The target is a bacterial DUF3489 domain-containing protein.

Target sequence: MASEKIEVENVNHPGKTNRVDAAKYRAARAAMLKLLPKKAPGMTQHEMMVAMRDALPESLFPGTTTSWWMKTVQLDLEAKGLVVREATKPLRWRKK

Starting minibinder sequence: MKKFKELSPEEQYVKAMRKIYELARKTRGMSLEERRKLVKAKVRYYKRLSKKYGGQAMFFDEVEEHVDDLIDEVDQ

The two are predicted to dock like this:
Amino acid sequence: MASEKIEVENVNHPGKTNRVDAAKYRAARAAMLKLLPKKAPGMTQHEMMVAMRDALPESLFPGTTTSWWMKTVQLDLEAKGLVVREATKPLRWRKK
Amino acid sequence: MKKFKELSPEEQYVKAMRKIYELARKTRGMSLEERRKLVKAKVRYYKRLSKKYGGQAMFFDEVEEHVDDLIDEVDQ
């Protein structure tokens, strides 16, 4: 069976979508929603990357490939209003 | 030795970000204005390569917008 694809958005480019592997996206999405706090100000990009790498299975996300999937999921969930960036220095992200 | 065109989109991003962080570290001691200019140029270079070779070039717009955060991170 061919690998299923899912369309993802990017908050920085409204109206444009990209098609990505659905199984990897779903795993990365579940992990991000579990680790992000609702309470402001949230986590920096570096903190999210470390937590995602620790949470995701190496077999599905070998090496440092989690950084691409973290960014994919973050931008998609921001576009959908489920994740919010806080204008701290450095920037931080949280669940809405 | 793997050429950029031979990398998956995932690998392209990892390599590009590694090189961008290396430049940010290498430019310690320069003014923030000079570092920002050099690091932004490197980000734009990898955006062009990603676009040329079918990667997710639009991720680099986010990186470029937040170069100061990246520079601050490497200085910690």
């Amino acid at each position: 069976m061919a690998s299923e694809k899912i369309e993802v958005e990017n908050v920085n480019h409204p109206g444009k979508t990209n098609r990505v592997d659905a199984a990897k996206y779903r795993a990365a999405r579940a992990a991000m929603l579990k680790l992000l706090p609702k309470k402001a100000p949230g986590m920096t990009q570096h903190e999210m990357m470390v937590a995602m790498r620790d949470a995701l299975p190496e077999s599905l996300f070998p090496g440092t490939t989690t950084s691409w999937w973290m960014k994919t999921v973050q931008l998609d969930l921001e576009a959908k209003g489920l994740v919010v960036r806080e204008a701290t220095k450095p920037l931080r992200w949280r669940k809405k | 030795m793997k050429k950029f065109k031979e990398l998956s989109p995932e690998e392209q991003y990892v390599k590009a970000m590694r090189k961008i962080y290396e430049l940010a570290r290498k430019t310690r001691g320069m003014s923030l204005e000079e570092r920002r200019k050099l690091v932004k140029a490197k980000v734009r270079y990898y955006k062009r390569l990603s676009k040329k070779y079918g990667g997710q070039a639009m991720f680099f717009d986010e990186v470029e917008e937040h170069v100061d955060d990246l520079i601050d991170e490497v200085d910690q």

All structures and outcomes here are computed predictions, and none has been tested by experiment.

## Candidate 1

Problem: Binder Gln56 rests against target Trp68, and binder Asp61 hydrogen-bonds to target His13. Do the loop mutations Q56A and D61Q reduce affinity?

Solution: Yes, predicted affinity falls, so the starting design remains the current lead. Ala56 only grazes Trp68, and Gln61 touches His13 without the hydrogen bond. Either loss could be responsible.

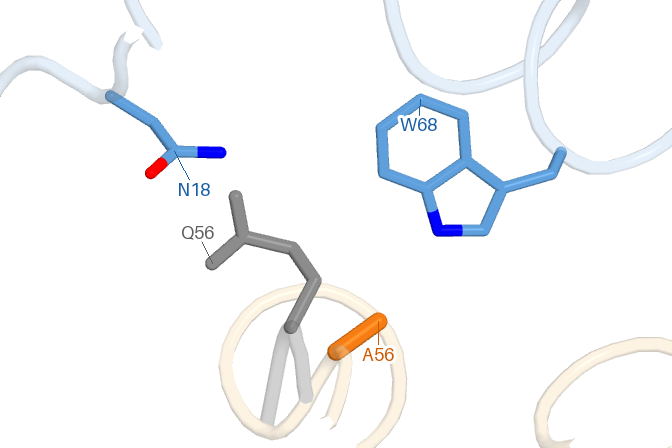
Q56A beside target Asn18 and Trp68, with the old side chain gray, the new one orange and target residues blue. Only one of the repeated predictions is pictured each time, with dashes for its possible hydrogen bonds; some don't hold up in repeat predictions, and the text doesn't count them.

## Candidate 2

Problem: Phe59, in the binder's loop, lies against target Trp68, Lys71, Thr72 and Leu75. In which direction does F59M push binding?

Solution: Upward, by prediction, and F59M is carried forward. Met59 keeps only the Trp68 and Lys71 contacts, while binder Gln56 gains a hydrogen bond to target Asn18. A flexible hydrophobic side chain may let the loop settle more comfortably.

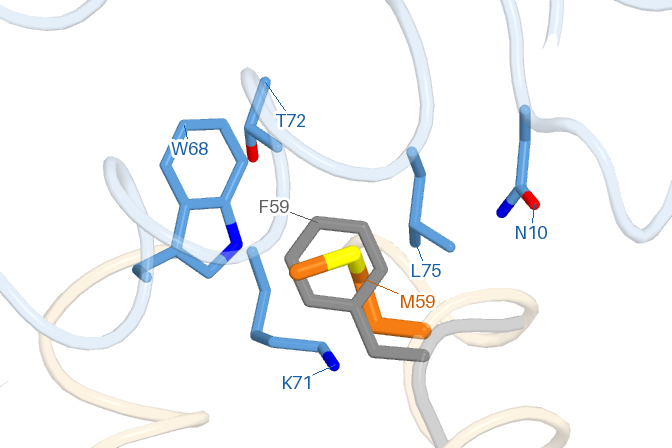
F59M among target Trp68, Lys71, Thr72 and Leu75.

## Candidate 3

Problem: Binder Glu10 touches target Thr65, Trp68 and Trp69. Binder Asp69 and Glu73 hydrogen-bond to the target's Leu91 backbone and His46, respectively. Could E10I, D69E and E73D cost the binder some grip?

Solution: Yes, the predicted grip loosens greatly. The binder cannot be placed reliably, so there are no contacts to show which mutation does the damage.

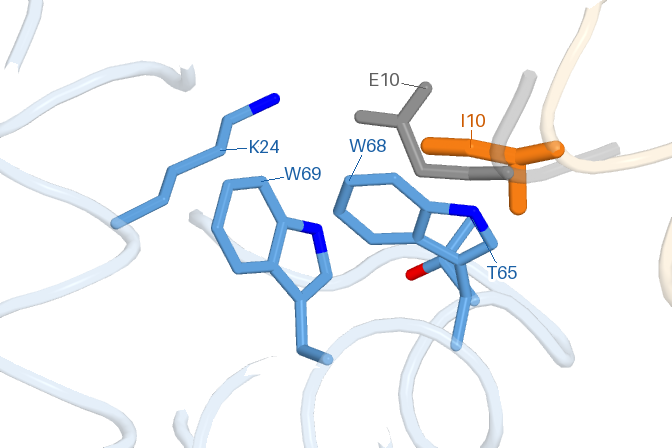
E10I with target Thr65, Trp68 and Trp69.

## Candidate 4

Problem: On the binder's third helix, Asp69 meets target Pro90 and the Leu91 backbone, while Glu73 bonds to target His46. Is a candidate with D69A and E73W at least as good as the current lead?

Solution: No, it is predicted to fall short. Ala69 hardly reaches Pro90, and Trp73 merely leans on His46. Losing the hydrogen bonds at both positions probably outweighs a new one from binder Tyr21 to His46.

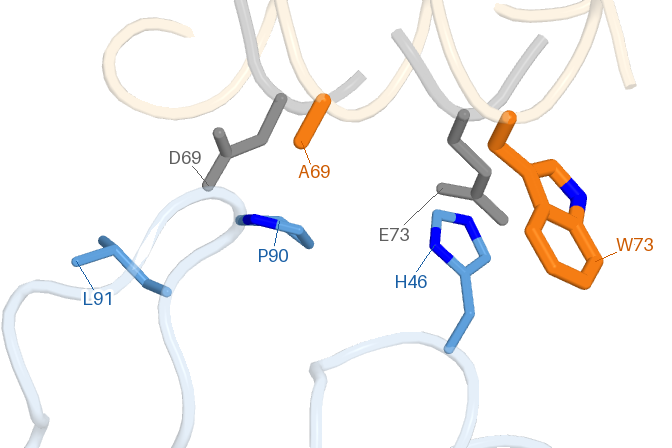
D69A and E73W near target His46, Pro90 and Leu91.

## Candidate 5

Problem: Glu10, on the binder's first helix, sits against target Thr65, Trp68 and Trp69. Is E10K worth making?

Solution: Probably not, as binding is predicted to fall sharply. Lys10 retains only Trp68, and binder His66 loses a hydrogen bond to target Arg85. The reversed charge may be unwelcome near target Lys24.

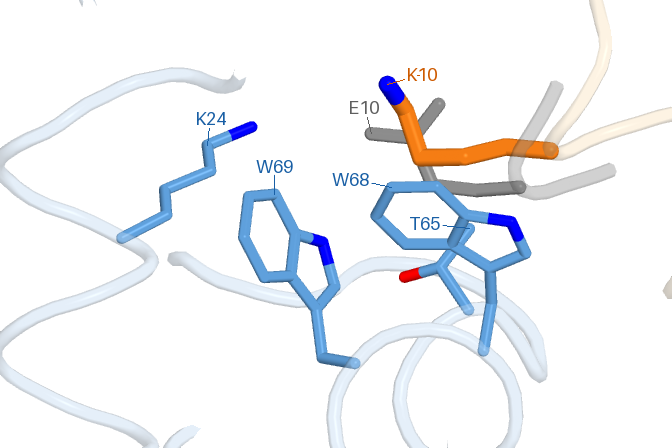
E10K with target Lys24, Thr65, Trp68 and Trp69.

## Candidate 6

Problem: Binder Val14 touches target Thr64, binder Met59 meets target Trp68 and Lys71, and binder Asp69 contacts target Pro90 and the Leu91 backbone. Do V14A, M59L and D69N reduce affinity?

Solution: No, they raise predicted affinity greatly, and this candidate becomes the current lead. Ala14 and Leu59 keep the same partners, while Asn69 preserves the backbone hydrogen bond and nestles against Leu91. Binder Asp72 now reaches target Lys89 and Pro90, and binder Glu73 bonds to the backbone of target Gln45. The third helix seems better seated, though no single mutation can take the credit.

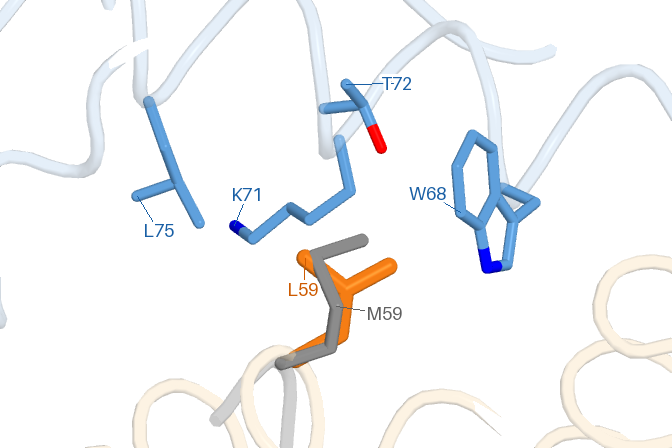
M59L among target Trp68, Lys71, Thr72 and Leu75.

## Candidate 7

Problem: In the binder's loop, Met58 and Asp61 contact target His13, and Leu59 lies against target Trp68 and Lys71. Which way do M58T, L59H and D61Q push binding?

Solution: Steeply downward, in the prediction. The binder sits differently, with His59 just brushing target Pro62 and neither Thr58 nor Gln61 holding a lasting contact. Making two hydrophobic side chains more polar plausibly unmoors the loop.

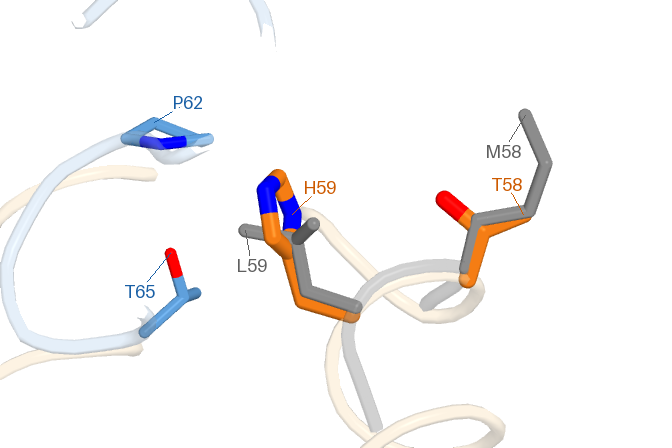
L59H and M58T near target Pro62 and Thr65, with the old binder laid onto the new pose.

## Candidate 8

Problem: Lys15, on the binder's first helix, has no lasting contact with the target. Could K15Y loosen the grip?

Solution: No, the predicted grip stays about as before, and the mutation is not kept. Tyr15 finds no partner either, which suggests that this position lies outside the interface.

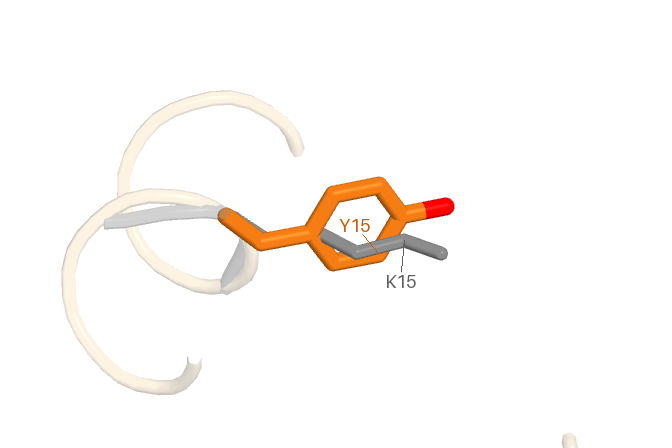
K15Y, with no target residue close enough to draw.

## Candidate 9

Problem: Binder Glu62 forms salt bridges with target Lys71 and Arg85 and a hydrogen bond with Asn12. Binder Ala14 touches target Thr64, and binder Asn69 bonds to the target's Leu91 backbone. Does a candidate with A14Q, E62Q and N69L at least match the current lead?

Solution: No, it is predicted to fall far short, and no trustworthy bound arrangement emerges. Gln62 lacks the charge for salt bridges and the Leu69 side chain cannot hydrogen-bond, but the blame cannot be divided among the mutations.

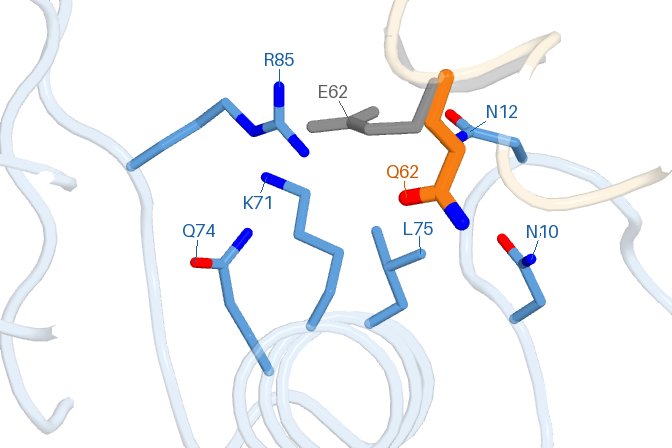
E62Q near target Asn12, Lys71 and Arg85, with the candidate laid onto the earlier design's pose.

## Candidate 10

Problem: Binder Glu62 pairs with target Lys71 and Arg85, and binder Asn69 holds target Leu91. Are E62D and N69D worth making?

Solution: Probably not, since binding is predicted to fall. Asp62 keeps both salt bridges and Asp69 keeps the backbone bond. However, binder Asp72 loses target Pro90 and binder Glu73 loses target Gln45. Those contacts appeared alongside Asn69, so the neutral amide may help seat this helix.

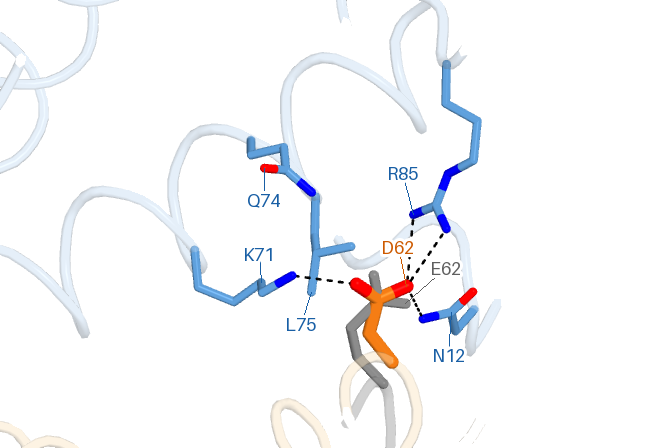
E62D with target Asn12, Lys71, Leu75 and Arg85.

## Candidate 11

Problem: Asp72, on the binder's third helix, rests on target Lys89 and Pro90. Does D72W reduce affinity?

Solution: No, predicted affinity is about the same, and the current lead keeps Asp72. Trp72 touches the same two residues. Since a small acid and a large aromatic fare alike, the position appears tolerant.

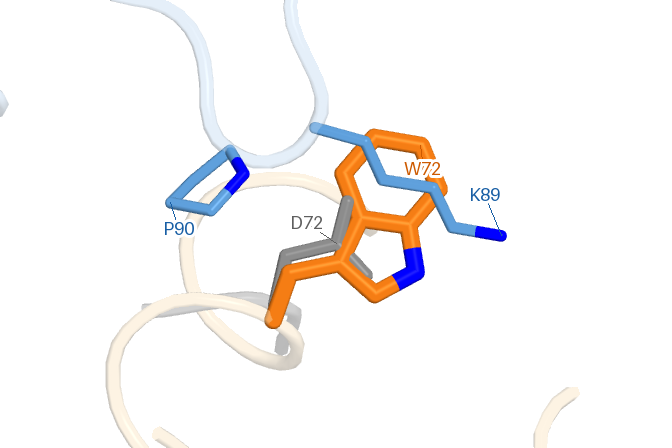
D72W beside target Lys89 and Pro90.

## Candidate 12

Problem: Tyr13, on the binder's first helix, lies against target Ser67 and Trp68. In which direction does Y13S push binding?

Solution: Far downward, by prediction. Ser13 still touches Trp68 but loses Ser67, and a new salt bridge between binder Glu10 and target Lys24 does not compensate. The ring probably covers surface that a small side chain leaves open.

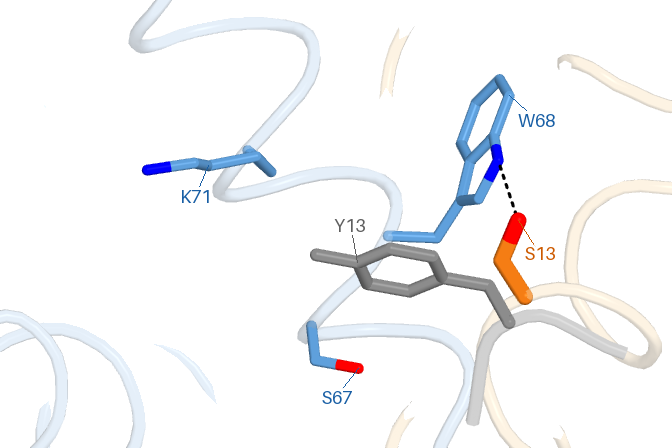
Y13S with target Ser67, Trp68 and Lys71.

## Candidate 13

Problem: The current lead still sets its Tyr13 against target Ser67 and Trp68. Could Y13D cost it some grip?

Solution: Yes, the predicted grip loosens. Asp13 touches and hydrogen-bonds to Trp68 but gives up Ser67. That bond, and another from binder Arg18 to target Thr64, may explain why losing the ring costs less here than with serine.

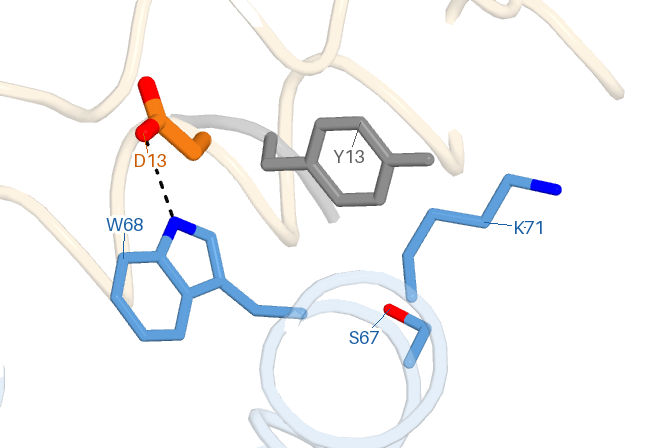
Y13D with target Ser67, Trp68 and Lys71.

## Candidate 14

Problem: Binder Glu62 bridges target Lys71 and Arg85, and binder Asn69 bonds to the target's Leu91 backbone. Do E62D and N69Q clear the bar set by the current lead?

Solution: No, predicted binding falls far below it. The salt bridges survive, but Gln69 touches Leu91 without the hydrogen bond, and the helix loses contacts with target Gln45 and Pro90. Only position 69 differs from candidate 10, so glutamine seems to deepen the loss, perhaps by being too long to make the bond.

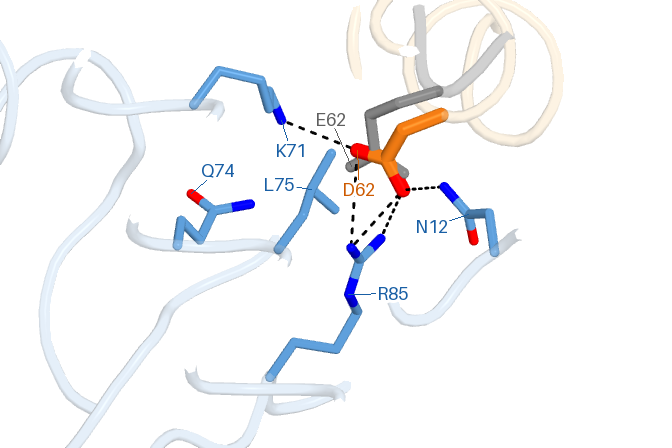
E62D near target Asn12, Lys71, Leu75 and Arg85.

## Candidate 15

Problem: Binder Leu59 meets target Trp68 and Lys71, binder Asp61 bonds to target His13, and binder Glu73 contacts target Gln45, His46 and Pro90. Are L59Y, D61E and E73L worth it?

Solution: Not for binding, where little change is expected, and they are not kept. Tyr59 adds target Leu75 and a hydrogen bond to Thr72, Glu61 still bonds to His13, and Leu73 retains only Pro90. Gains in the loop may offset losses on the helix.

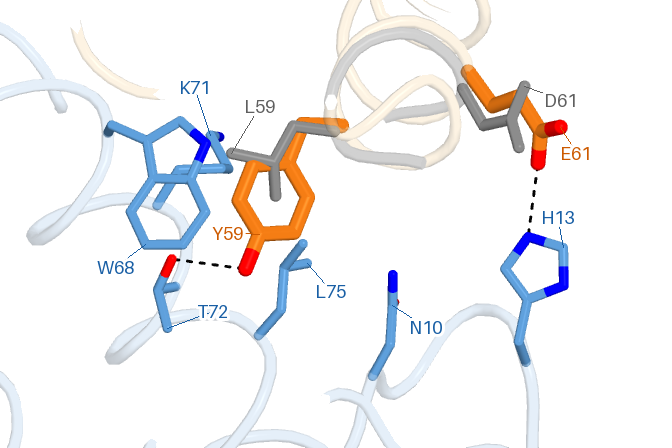
L59Y and D61E among target His13, Trp68, Lys71, Thr72 and Leu75.

## Candidate 16

Problem: Binder Ala14 touches target Thr64, binder Asn69 bonds to target Leu91, and binder Asp72 rests on target Lys89 and Pro90. Do A14R, N69H and D72E reduce affinity?

Solution: Yes, predicted affinity drops sharply. Arg14 still meets Thr64, but His69 touches Pro90 and Leu91 without the backbone bond, and Glu72 keeps only Lys89. Binder Glu73 also loses target Gln45 and Pro90, suggesting a poorly seated third helix.

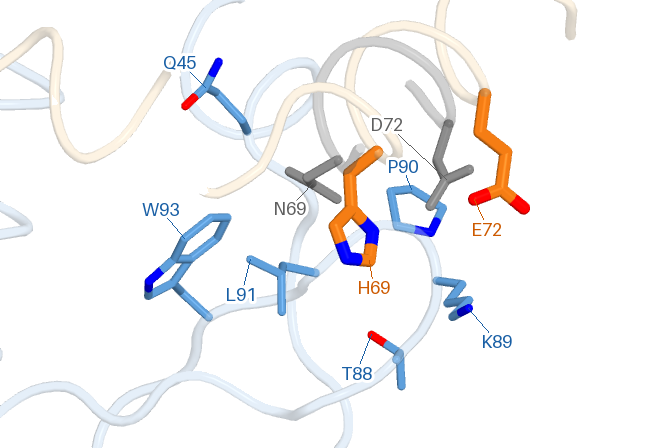
N69H and D72E near target Gln45, Lys89, Pro90 and Leu91.

## Candidate 17

Problem: Binder Ala14 sits by target Thr64, and binder Asn69 holds the target's Leu91 backbone. Which way do A14Q and N69V push binding?

Solution: Strongly downward, in the prediction, with no dependable placement of the binder. Valine's side chain cannot hydrogen-bond and glutamine may crowd Thr64, but there are no contacts to confirm either idea.

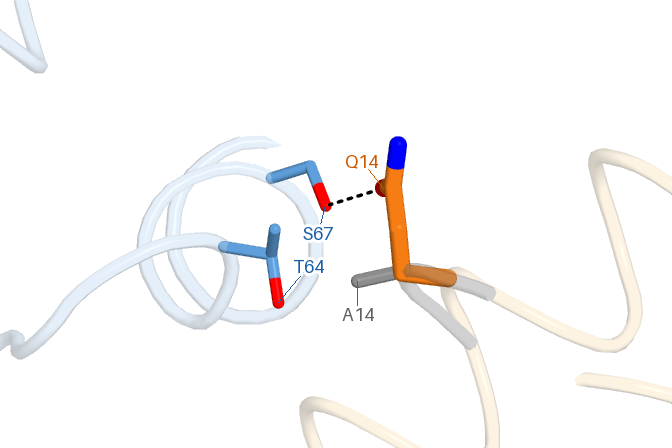
A14Q beside target Thr64 and Ser67.

## Candidate 18

Problem: In the binder's loop, Gln56 bonds to target Asn18 and touches target Trp68, while Val63 has no lasting target contact. Could Q56T and V63S cost some grip?

Solution: No, the predicted grip tightens, and both mutations join the current lead. Thr56 touches and hydrogen-bonds to Trp68, while Ser63 finds no steady partner. The backbone of binder Met58 now bonds to target Asn10, and binder Asp61 switches from target His13 to Asn12. Binder Glu62 loses its bond to Asn12, as does binder Glu10 to target Trp69. The loop appears to fit better overall, and either mutation could contribute.

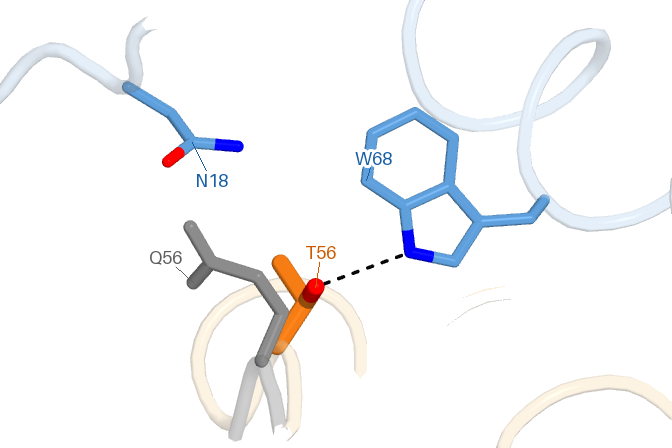
Q56T beside target Asn18 and Trp68.

## Candidate 19

Problem: Binder Met58 contacts target Asn10 and His13, and binder Glu73 contacts target Gln45, His46 and Pro90. Is a candidate with M58R and E73R at least as good as the current lead?

Solution: No, it is predicted to fall short. Arg58 loses Asn10 and brings its positive charge close to target Lys16, while Arg73 keeps only His46. Binder Glu65 also loses its salt bridge to target Arg85. Repulsion and lost contacts may both play a part.

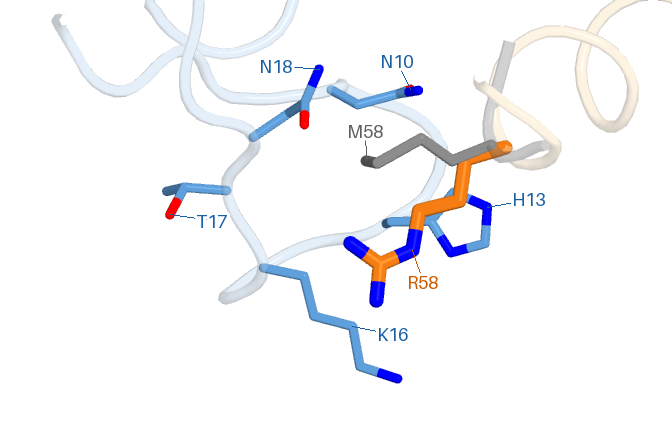
M58R near target Asn10, His13 and Lys16.

## The final design

Candidate 18 is the best overall, carrying V14A, Q56T, F59L, V63S and D69N relative to the start. It is predicted to bind far better than the starting design, and its interface is modelled with confidence.

Final sequence: MKKFKELSPEEQYAKAMRKIYELARKTRGMSLEERRKLVKAKVRYYKRLSKKYGGTAMLFDESEEHVDNLIDEVDQ

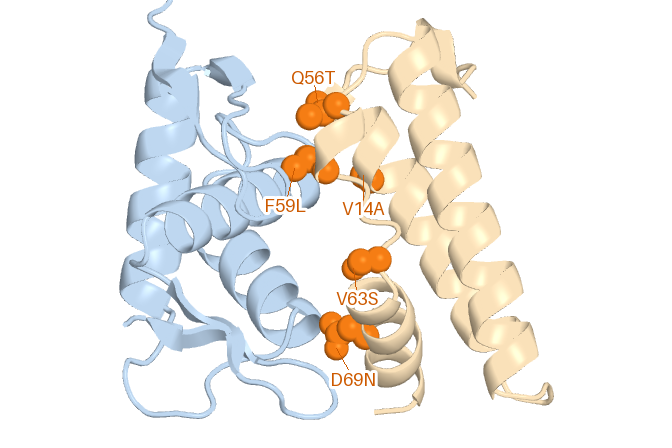
The whole final complex, with the target pale blue, the binder pale orange and side chains that differ from the start as orange spheres.

## What this target wants

The predictions favor a binder that surrounds target Trp68 using positions 10, 13, 56 and 59. Single mutations give the clearest evidence: glutamate is preferred to lysine at 10, and tyrosine to small polar residues at 13. Binder position 59 suits a largely hydrophobic side chain, leucine in the best design. Ala14, Thr56 and Ser63 belong to favorable combinations but are never tested alone.

On the binder's third helix, the predictions favor a short polar side chain at 69 that bonds to the target's Leu91 backbone, with asparagine the best supported. Binder Glu73 adds hydrogen bonds at target Gln45 and His46, though it can be traded for leucine alongside loop changes. Binder positions 15 and 72 accept the aromatic replacements tried.

Between these regions, the favored design sets its Met58 against target Asn10 and His13, and its Asp61 against target Asn12. An acidic binder residue pairs with target Arg85: Glu62 in earlier leads, Glu65 in the final design.

The predictions disfavor lysine at binder position 10 and loss of the ring at 13. On the weaker evidence of combined mutations, they also disfavor arginine at 58 near target Lys16, polar replacements at both 58 and 59, long side chains at 14, and any residue at 69 that gives up the backbone hydrogen bond.